Target, a TF-B3 domain-containing protein from Crotonoideae: MKFEMLFRKKLTDTDVKYRMVVPMDNYRDAFQIPEGDFSEEIDVIDMDDDSVKKFNCSKRRKGHPKPVFCKGWISFVKEKHLVAGDEVTFYKEEDETGRIRIKVQSQKIQCLLFGVDLRDAVRNATYFRQQTK

Starting antibody Fv: VH: DVQLQESGPSLVKPSQTLSLTCSVTGDSITRAYWSWIRKFPGNRLEYMGYVSYDGNTYYNPSLKSRISITRDTSKNQYYLDLNSVTTEDTATYYCANGGMEYWGQGTLVTVSA VL: DIVLTQSPATLSVTPGNSVSLSCRASQSVGDFLHWYQQKSHESPRLLIKYAKFRESGIPSRFRGRGRGTRFRLSINSVETEDFGMYFCQQKYNSHRTFGGGTKLEIK

In silico complex, binder last:
Amino acid sequence: MKFEMLFRKKLTDTDVKYRMVVPMDNYRDAFQIPEGDFSEEIDVIDMDDDSVKKFNCSKRRKGHPKPVFCKGWISFVKEKHLVAGDEVTFYKEEDETGRIRIKVQSQKIQCLLFGVDLRDAVRNATYFRQQTK
Amino acid sequence: DVQLQESGPSLVKPSQTLSLTCSVTGDSITRAYWSWIRKFPGNRLEYMGYVSYDGNTYYNPSLKSRISITRDTSKNQYYLDLNSVTTEDTATYYCANGGMEYWGQGTLVTVSA
Amino acid sequence: DIVLTQSPATLSVTPGNSVSLSCRASQSVGDFLHWYQQKSHESPRLLIKYAKFRESGIPSRFRGRGRGTRFRLSINSVETEDFGMYFCQQKYNSHRTFGGGTKLEIK
């Protein structure tokens, strides 16, 4: 009841370098965007530290393309050191006063290999790269 | 990096209002949520509430009739007011960012006659 | 309200041995459970986010696991600097409830 998952996405190279396609049909209702063409700034709360991020959400004009996050999103990717294969989950939260908040959780995701959890190895490798710069 | 520091009186009399200030450096309080937490004798932690980036608040229901969290964005400070205190409000009070990864040093407030 | 029950209340351990701390939630909190360490005269220190992800600078001997209502923090080969209080904390809702804590002490 408190949290509703809007979508979960494994990030592609395009998502981390240029823009993220928002993979949901009901984005207008979730983000409170009126019908028609739009370019809107959406407040998104980073669940790690409760900081507010501002993602520009826009629709392409042709047909039925899903919207994209571009400006603000790429800054967030860089700030969080996200790479292709990492995962984001977007939530809608209604607080006790009825306010709607859009929140994002980012996760460094690892693949199981032969039944072995590689999450520690990937996280440590990313950490060492950042520390040895 | 974000730094937080609590300030205020260390002794408050029963029935009075406990008032504390959190001074924040290294980030603007308009860019995140900001929390108050307290630790009672016996090492129990209680989340008291927050003020959000846009000034909205959440208060722990057990405190809701007595607590107020406010802010002054020009001073980059936020505040705790706890009304009608009793000796059961004796605790170490912490401010922290919304993620609670950065904490102040804490300030012990004793409520006694 | 979400209640977090930590057990045991106290764990006595000889350095070099491993321990496991339990946190149980009265309802599901998904993976929105975090672990904090607090040593005497210090502020709490975030160890683990989202049940299993270590904060930057936290040694690999700390491992979290769990989901829903049952969570554990493991410390492999306890070091003398690890003694102190350990708290779980949920951020599933605005209450942001803490558990009652486990004291880790030298045997």
């Amino acid at each position: 009841m408190k949290f509703e998952m809007l979508f979960r996405k494994k990030l592609t190279d395009t998502d981390v370098k240029y823009r993220m396609v928002v993979p949901m049909d009901n984005y207008r209702d979730a983000f409170q965007i009126p019908e028609g063409d739009f370019s809107e700034e959406i407040d998104v709360i980073d669940m790690d530290d409760d900081s507010v991020k501002k993602f520009n959400c826009s629709k392409r004009r042709k047909g039925h393309p899903k919207p994209v996050f571009c400006k603000g999103w790429i800054s967030f990717v860089k700030e969080k050191h996200l790479v292709a294969g990492d995962e984001v989950t977007f939530y809608k939260e209604e607080d006790e006063t009825g306010r709607i908040r859009i929140k994002v959780q980012s996760q460094k995701i690892q693949c199981l290999l032969f039944g072995v959890d590689l999450r520690d190895a990937v996280r440590n490798a990313t950490y060492f790269r950042q520390q040895t710069k | 990096d974000v730094q937080l520091q609590e300030s205020g009186p260390s002794l408050v009399k029963p029935s009075q209002t406990l008032s504390l200030t959190c001074s924040v450096t290294g980030d603007s309080i308009t860019r995140a949520y900001w929390s108050w937490i307290r630790k009672f004798p016996g090492n129990r932690l209680e989340y008291m509430g927050y003020v959000s980036y846009d000034g909205n608040t959440y208060y722990n229901p057990s405190l809701k009739s007595r607590i107020s969290i406010t802010r002054d964005t020009s001073k980059n400070q936020y505040y705790l007011d706890l009304n009608s205190v009793t000796t059961e409000d004796t605790a170490t009070y912490y401010c922290a960012n919304g993620g609670m990864e950065y904490w102040g040093q804490g300030t012990l407030v004793t409520v006694s006659a | 309200d979400i209640v977090l029950t930590q057990s045991p209340a106290t764990l006595s351990v000889t350095p070099g041995n491993s321990v496991s701390l339990s946190c149980r939630a009265s309802q599901s909190v998904g993976d929105f459970l975090h672990w904090y360490q607090q040593k005497s005269h210090e502020s709490p220190r975030l160890l683990i986010k989202y049940a299993k992800f270590r904060e930057s600078g936290i040694p690999s001997r700390f491992r979290g696991r769990g989901r829903g209502t049952r969570f554990r923090l493991s410390i492999n080969s306890v070091e003398t600097e690890d003694f102190g209080m350990y708290f779980c904390q949920q951020k599933y809702n605005s209450h942001r409830t803490f558990g009652g804590g486990t004291k880790l002490e030298i045997k």

The site lies on the target's strands and adjoining loops. It includes an acidic run (Asp48, Asp49, Asp50), hydrophobic side chains (Phe3, Ile45, Met47, Val52) and a polar stretch (Arg99, Arg101, Gln105, Gln107). Antibody residues are prefixed H: (heavy) or L: (light) and numbered sequentially along each chain; unprefixed residues belong to the target.

All structures and binding effects here, however plausible, are computed rather than measured. Each candidate is made from the best design so far, the incumbent, and compared with it.

Q: What does H:p.Tyr53Arg do in CDR-H2?

A: The candidate is expected to be a much weaker binder, and no reliable pose emerges. The tyrosine packs against Ile45 and Val52 and hydrogen-bonds to Arg101. Arginine probably fits that hydrophobic surface poorly, and it brings positive charge toward Arg101.

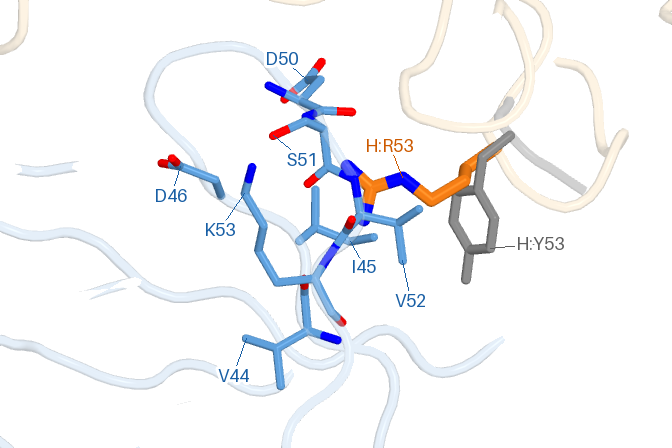
H:p.Tyr53Arg laid onto the incumbent's pose near Ile45 and Val52, with the old side chain gray, the new one orange and target residues blue. These views use one predicted model apiece and draw its polar contacts as dashes; the description keeps to bonds found in a majority of the models.

Q: How does CDR-L1 take L:p.Asp31Asn with L:p.Phe32Leu?

A: The modelled interface is essentially unchanged, so the incumbent stays. The aspartate only grazes Gln105 and Gln107, whereas asparagine hydrogen-bonds to Gln105. Leucine keeps the packing on Phe3 and Met47 but loses the target's Tyr91, and L:Arg67 comes near the like-charged Arg8. Gains and losses may cancel.

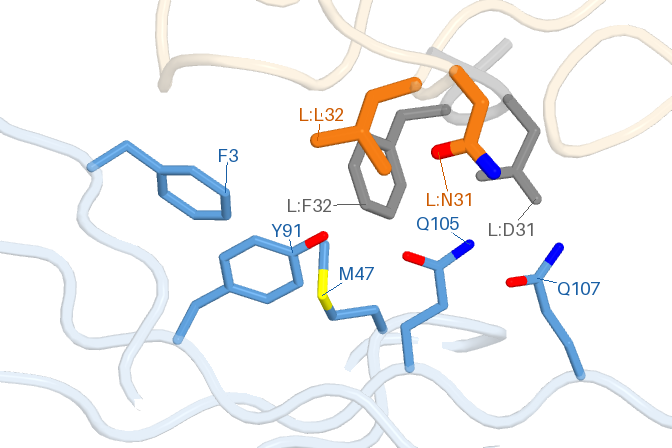
L:p.Asp31Asn and L:p.Phe32Leu with Phe3, Met47, Tyr91, Gln105 and Gln107.

Q: What follows from L:p.Asn93Glu in CDR-L3?

A: A weaker binder is expected. Neither side chain touches the target consistently, so the contacts do not explain the loss.

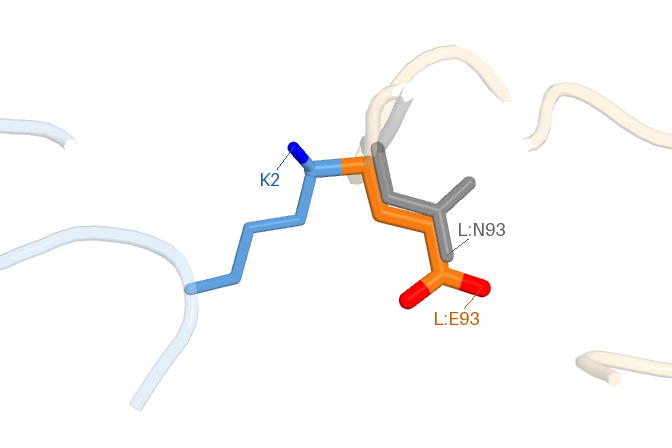
L:p.Asn93Glu with the target's Lys2.

Q: And L:p.Lys91Pro, in the same loop?

A: The modelled interface deteriorates sharply, leaving the pose uncertain. The lysine forms a salt bridge with Asp50. Proline cannot supply that charge, and its rigid ring may also distort the loop.

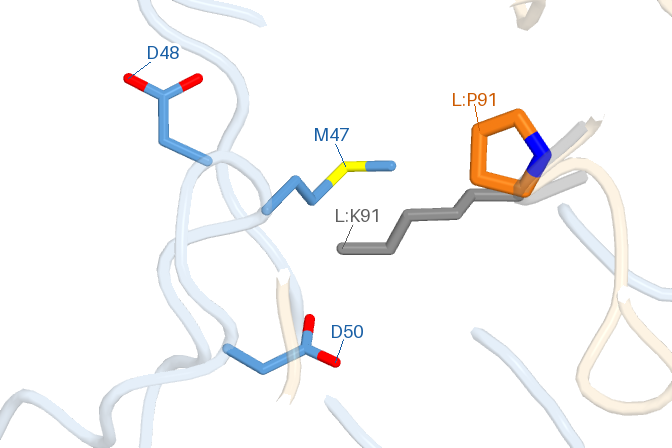
L:p.Lys91Pro laid onto the incumbent's pose beside Met47, Asp48 and Asp50.

Q: What happens when H:p.Gly99Pro in CDR-H3 joins L:p.Arg96Ser in CDR-L3?

A: This candidate is expected to bind far more weakly and cannot be placed with confidence. The glycine makes a backbone-to-backbone hydrogen bond with Asp49, and the arginine makes a salt bridge with Asp50. Proline has no backbone NH and serine no charge, so either mutation could be responsible.

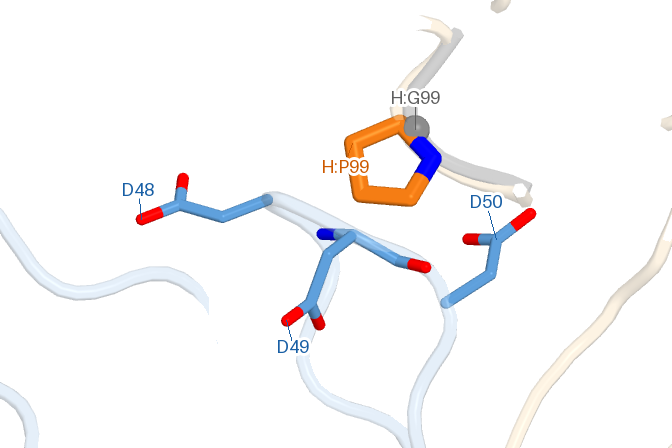
H:p.Gly99Pro laid onto the incumbent's pose beside Asp48, Asp49 and Asp50.

Q: Where does H:p.Ser52Gln in CDR-H2 lead?

A: It leads to a steep deterioration of the modelled interface, with no dependable pose. The serine only brushes Arg101, so there is little contact to lose. The longer glutamine may crowd the loop next to H:Tyr53.

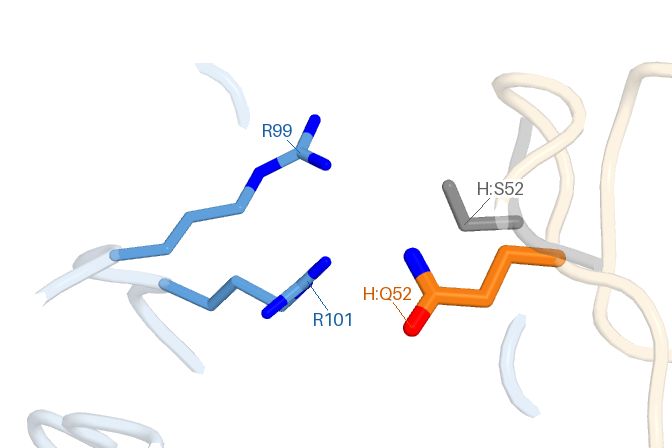
H:p.Ser52Gln with Arg99 and Arg101.

Q: What about L:p.Asp31Met in CDR-L1?

A: A far weaker binder is expected, and its placement is unresolved. The aspartate lies at the edge of Gln105 and Gln107. Since asparagine was tolerated in a paired change, the likelier trouble is a long, nonpolar side chain beside two amides, rather than the lost charge.

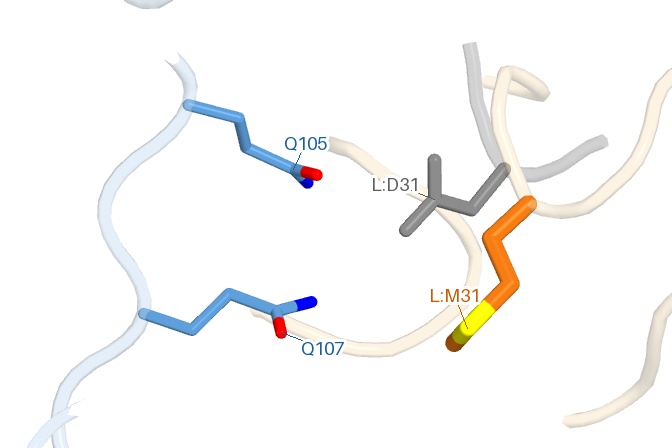
L:p.Asp31Met with Gln105 and Gln107.

Q: How do H:p.Tyr53Asn and, in CDR-L2, L:p.Phe53Leu fare together?

A: The modelled interface deteriorates greatly, and no trustworthy pose remains. Two aromatic rings go at once: the tyrosine against Ile45, Val52 and Arg101, and the phenylalanine against Gln107. This candidate alone cannot apportion the loss.

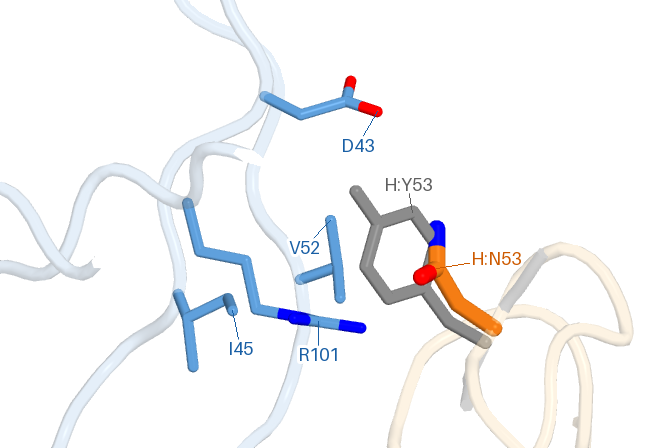
H:p.Tyr53Asn with Asp43, Ile45, Val52 and Arg101.

Q: What comes of H:p.Gly98Arg in CDR-H3 with L:p.Tyr92Ala in CDR-L3?

A: The result is expected to be a much weaker binder, without a settled pose. The glycine lightly touches Asp49 and Asp50, while the tyrosine skims Met1, Phe3 and Glu93. Arginine might lack room despite its complementary charge, or alanine might leave a gap; the two effects are not separated.

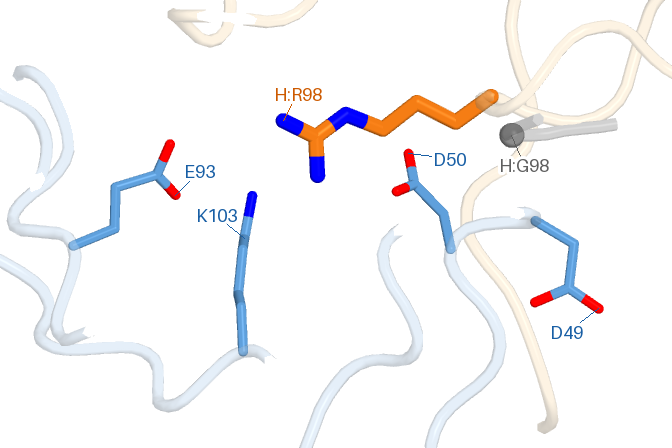
H:p.Gly98Arg laid onto the incumbent's pose near Asp49, Asp50, Glu93 and Lys103.

Q: What is the effect of H:p.Glu101Gln in CDR-H3?

A: The modelled interface improves, and this candidate becomes the incumbent. The glutamate sits close to Asp49, one negative charge against another. Glutamine, similar in shape but neutral, packs on Asp49 instead, which suggests that repulsion has been relieved. L:Phe53 also gains packing on Leu112.

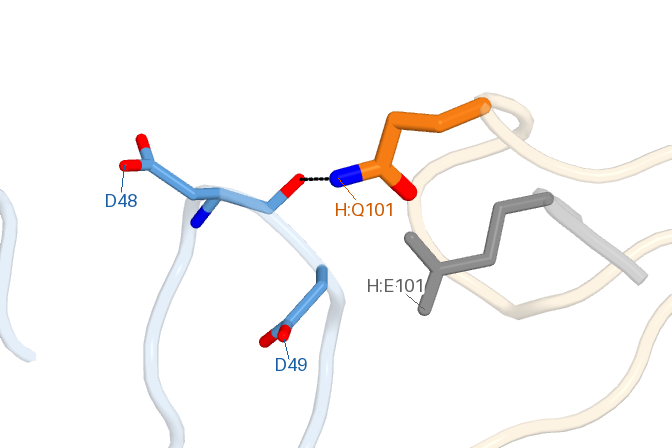
H:p.Glu101Gln with Asp48 and Asp49.

Q: With H:Gln101 in place, what does L:p.Phe53Thr do?

A: Predicted binding holds about level, and the mutation is not kept. Threonine gives up the ring's packing on Gln107 and Leu112, and L:Lys91 loses a hydrogen bond to the Met47 backbone. These contacts apparently contribute little.

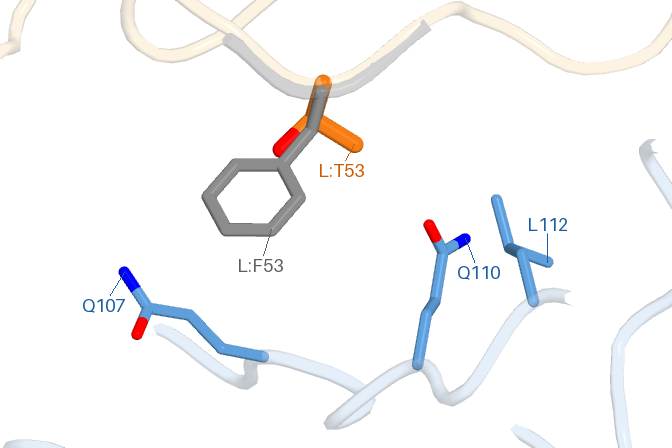
L:p.Phe53Thr with Gln107, Gln110 and Leu112.

Q: What if H:p.Tyr58Phe in CDR-H2 accompanies L:p.Phe32Leu?

A: The pair is expected to make a stronger binder, and both mutations pass into the incumbent. H:Tyr58, which packed on Glu96 at the start, has no steady target contact by now, nor does its replacement. Leucine again holds Phe3 and Met47 without the target's Tyr91, and L:Phe53 loses Leu112. The contacts do not account for the gain, and neither mutation is tested alone.

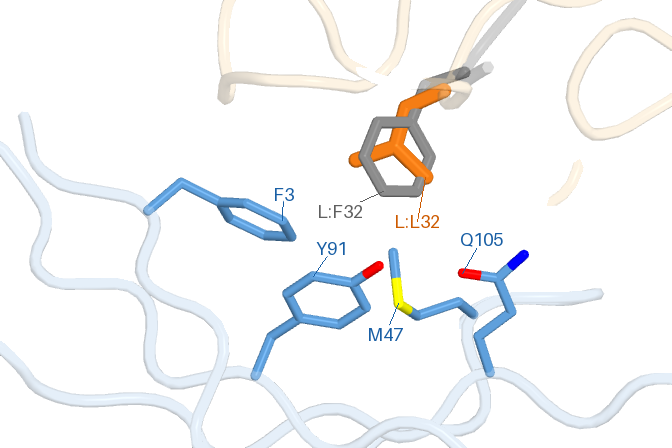
L:p.Phe32Leu with Phe3, Met47, Tyr91 and Gln105.

Q: How does CDR-H3 respond to H:p.Gly99Tyr?

A: The modelled interface deteriorates severely, and the pose becomes unreliable. Glycine's backbone bond to Asp49 brings the two chains close. Together with the earlier proline candidate, this suggests a need for glycine's small size or backbone freedom.

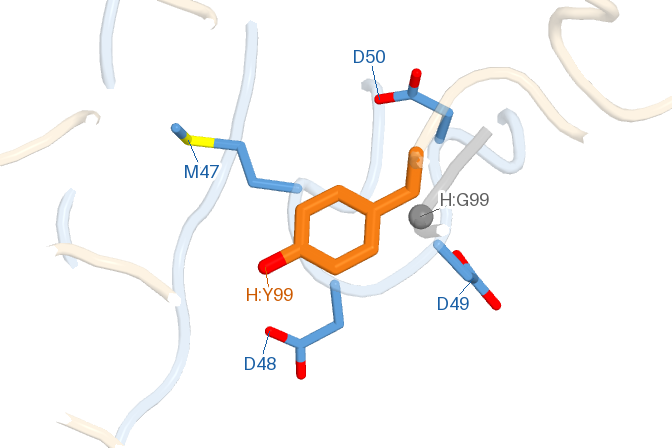
H:p.Gly99Tyr with Met47, Asp48, Asp49 and Asp50.

Q: What does H:p.Ser52Thr bring to CDR-H2?

A: A stronger binder is expected, and it takes over as incumbent. Threonine, like serine, only grazes Arg101, and the L:Lys91 salt bridge to Asp50 disappears, so the contacts offer no explanation. Perhaps a short, branched side chain steadies the loop where glutamine was too long.

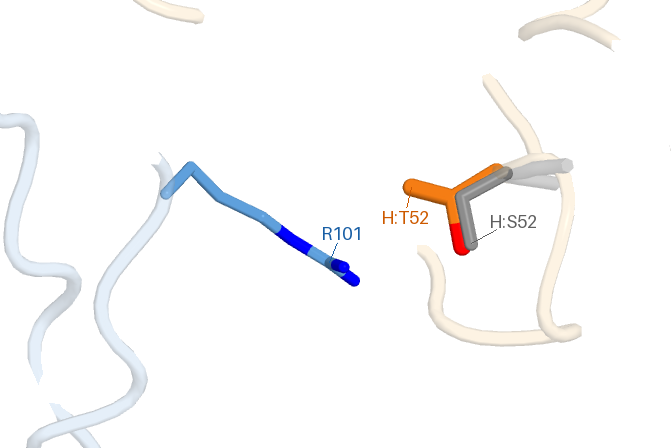
H:p.Ser52Thr with Arg101.

Q: On this incumbent, what does L:p.Phe53Val change?

A: The modelled interface is about as good as before, so phenylalanine stays. Valine loses the packing on Gln107, and L:Asp31 loses a hydrogen bond to that same residue. As with threonine, the ring seems dispensable.

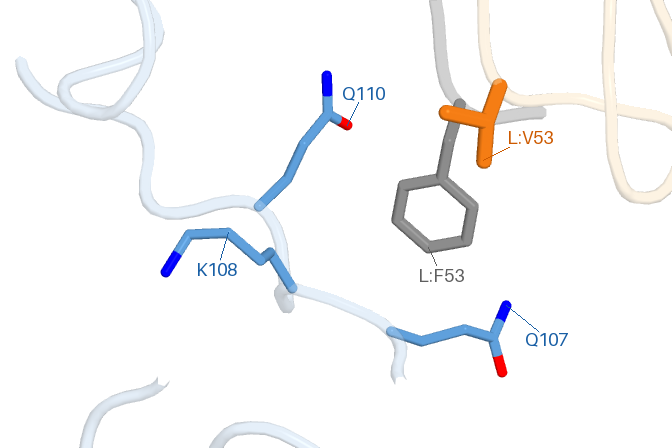
L:p.Phe53Val with Gln107, Lys108 and Gln110.

Q: What does H:p.Tyr53Asn do by itself?

A: It is expected to make a far weaker binder. The tyrosine now hydrogen-bonds to Asp43 and Arg101 and packs on Asp43, Ile45 and Val52; asparagine retains only Val52. Elsewhere, L:Lys91 regains its bonds to Asp50 and the Met47 backbone, and the L:Gly57 backbone bonds to Asp120, but these do not compensate. This mutation could therefore explain the earlier loss when it was paired with L:p.Phe53Leu.

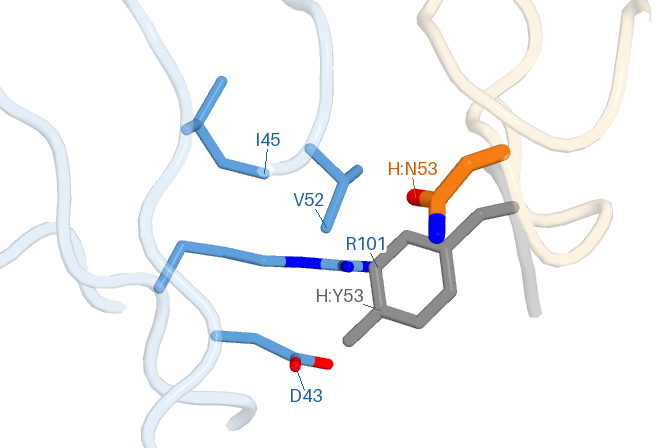
H:p.Tyr53Asn with Asp43, Ile45, Val52 and Arg101.

Q: How does L:p.Tyr92Ile play out in CDR-L3?

A: Expected binding is about the same, and the incumbent stands. Both side chains pack on Phe3, so hydrophobic bulk seems sufficient without an aromatic ring.

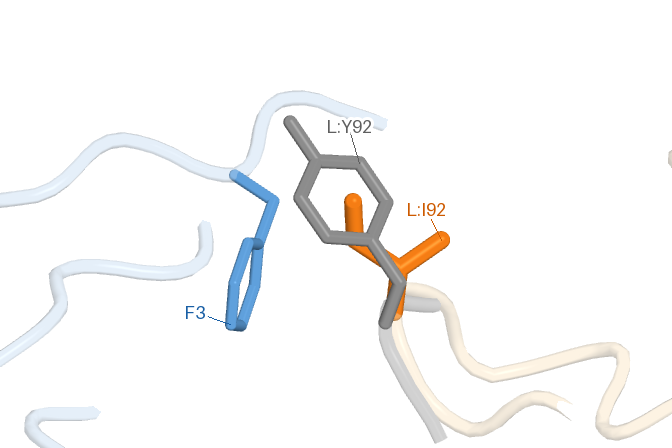
L:p.Tyr92Ile with Phe3.

The best design carries H:p.Ser52Thr, H:p.Tyr58Phe, H:p.Glu101Gln and L:p.Phe32Leu. It is expected to be a much stronger binder than the start, and its interface is modelled with confidence.

Final sequence: VH: DVQLQESGPSLVKPSQTLSLTCSVTGDSITRAYWSWIRKFPGNRLEYMGYVTYDGNTFYNPSLKSRISITRDTSKNQYYLDLNSVTTEDTATYYCANGGMQYWGQGTLVTVSA VL: DIVLTQSPATLSVTPGNSVSLSCRASQSVGDLLHWYQQKSHESPRLLIKYAKFRESGIPSRFRGRGRGTRFRLSINSVETEDFGMYFCQQKYNSHRTFGGGTKLEIK

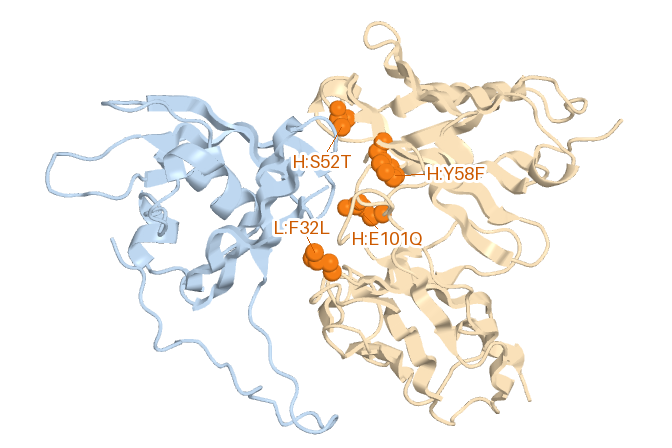
The final complex, with the target pale blue, the binder pale orange and the side chains that differ from the start as orange spheres.

For this target, the predictions favor tyrosine at H:53, whose ring covers Ile45 and Val52 while its hydroxyl can bond with Asp43 and Arg101. Beside it, H:Asp54 pairs with Arg101 and H:Asn56 bonds to Arg99. H:Arg31, H:Tyr33 and H:Gly99 make backbone bonds to Val52, Asp50 and Asp49, respectively.

Around the acidic run, they favor positive or neutral partners: L:Lys49 and L:Tyr50 at Asp48, L:Arg96 at Asp50, and glutamine over glutamate at H:101. Hydrophobic side chains at L:32 and L:92 suit Phe3, with L:32 also covering Met47. Short polar side chains suit L:31 and H:52, where threonine does best, while L:53 tolerates smaller residues.

The predictions argue against arginine or asparagine at H:53, bulk at H:99, long side chains at H:52 or L:31, and glutamate at L:93. Proline at L:91 is also disfavored, although the best design manages without that lysine's salt bridge.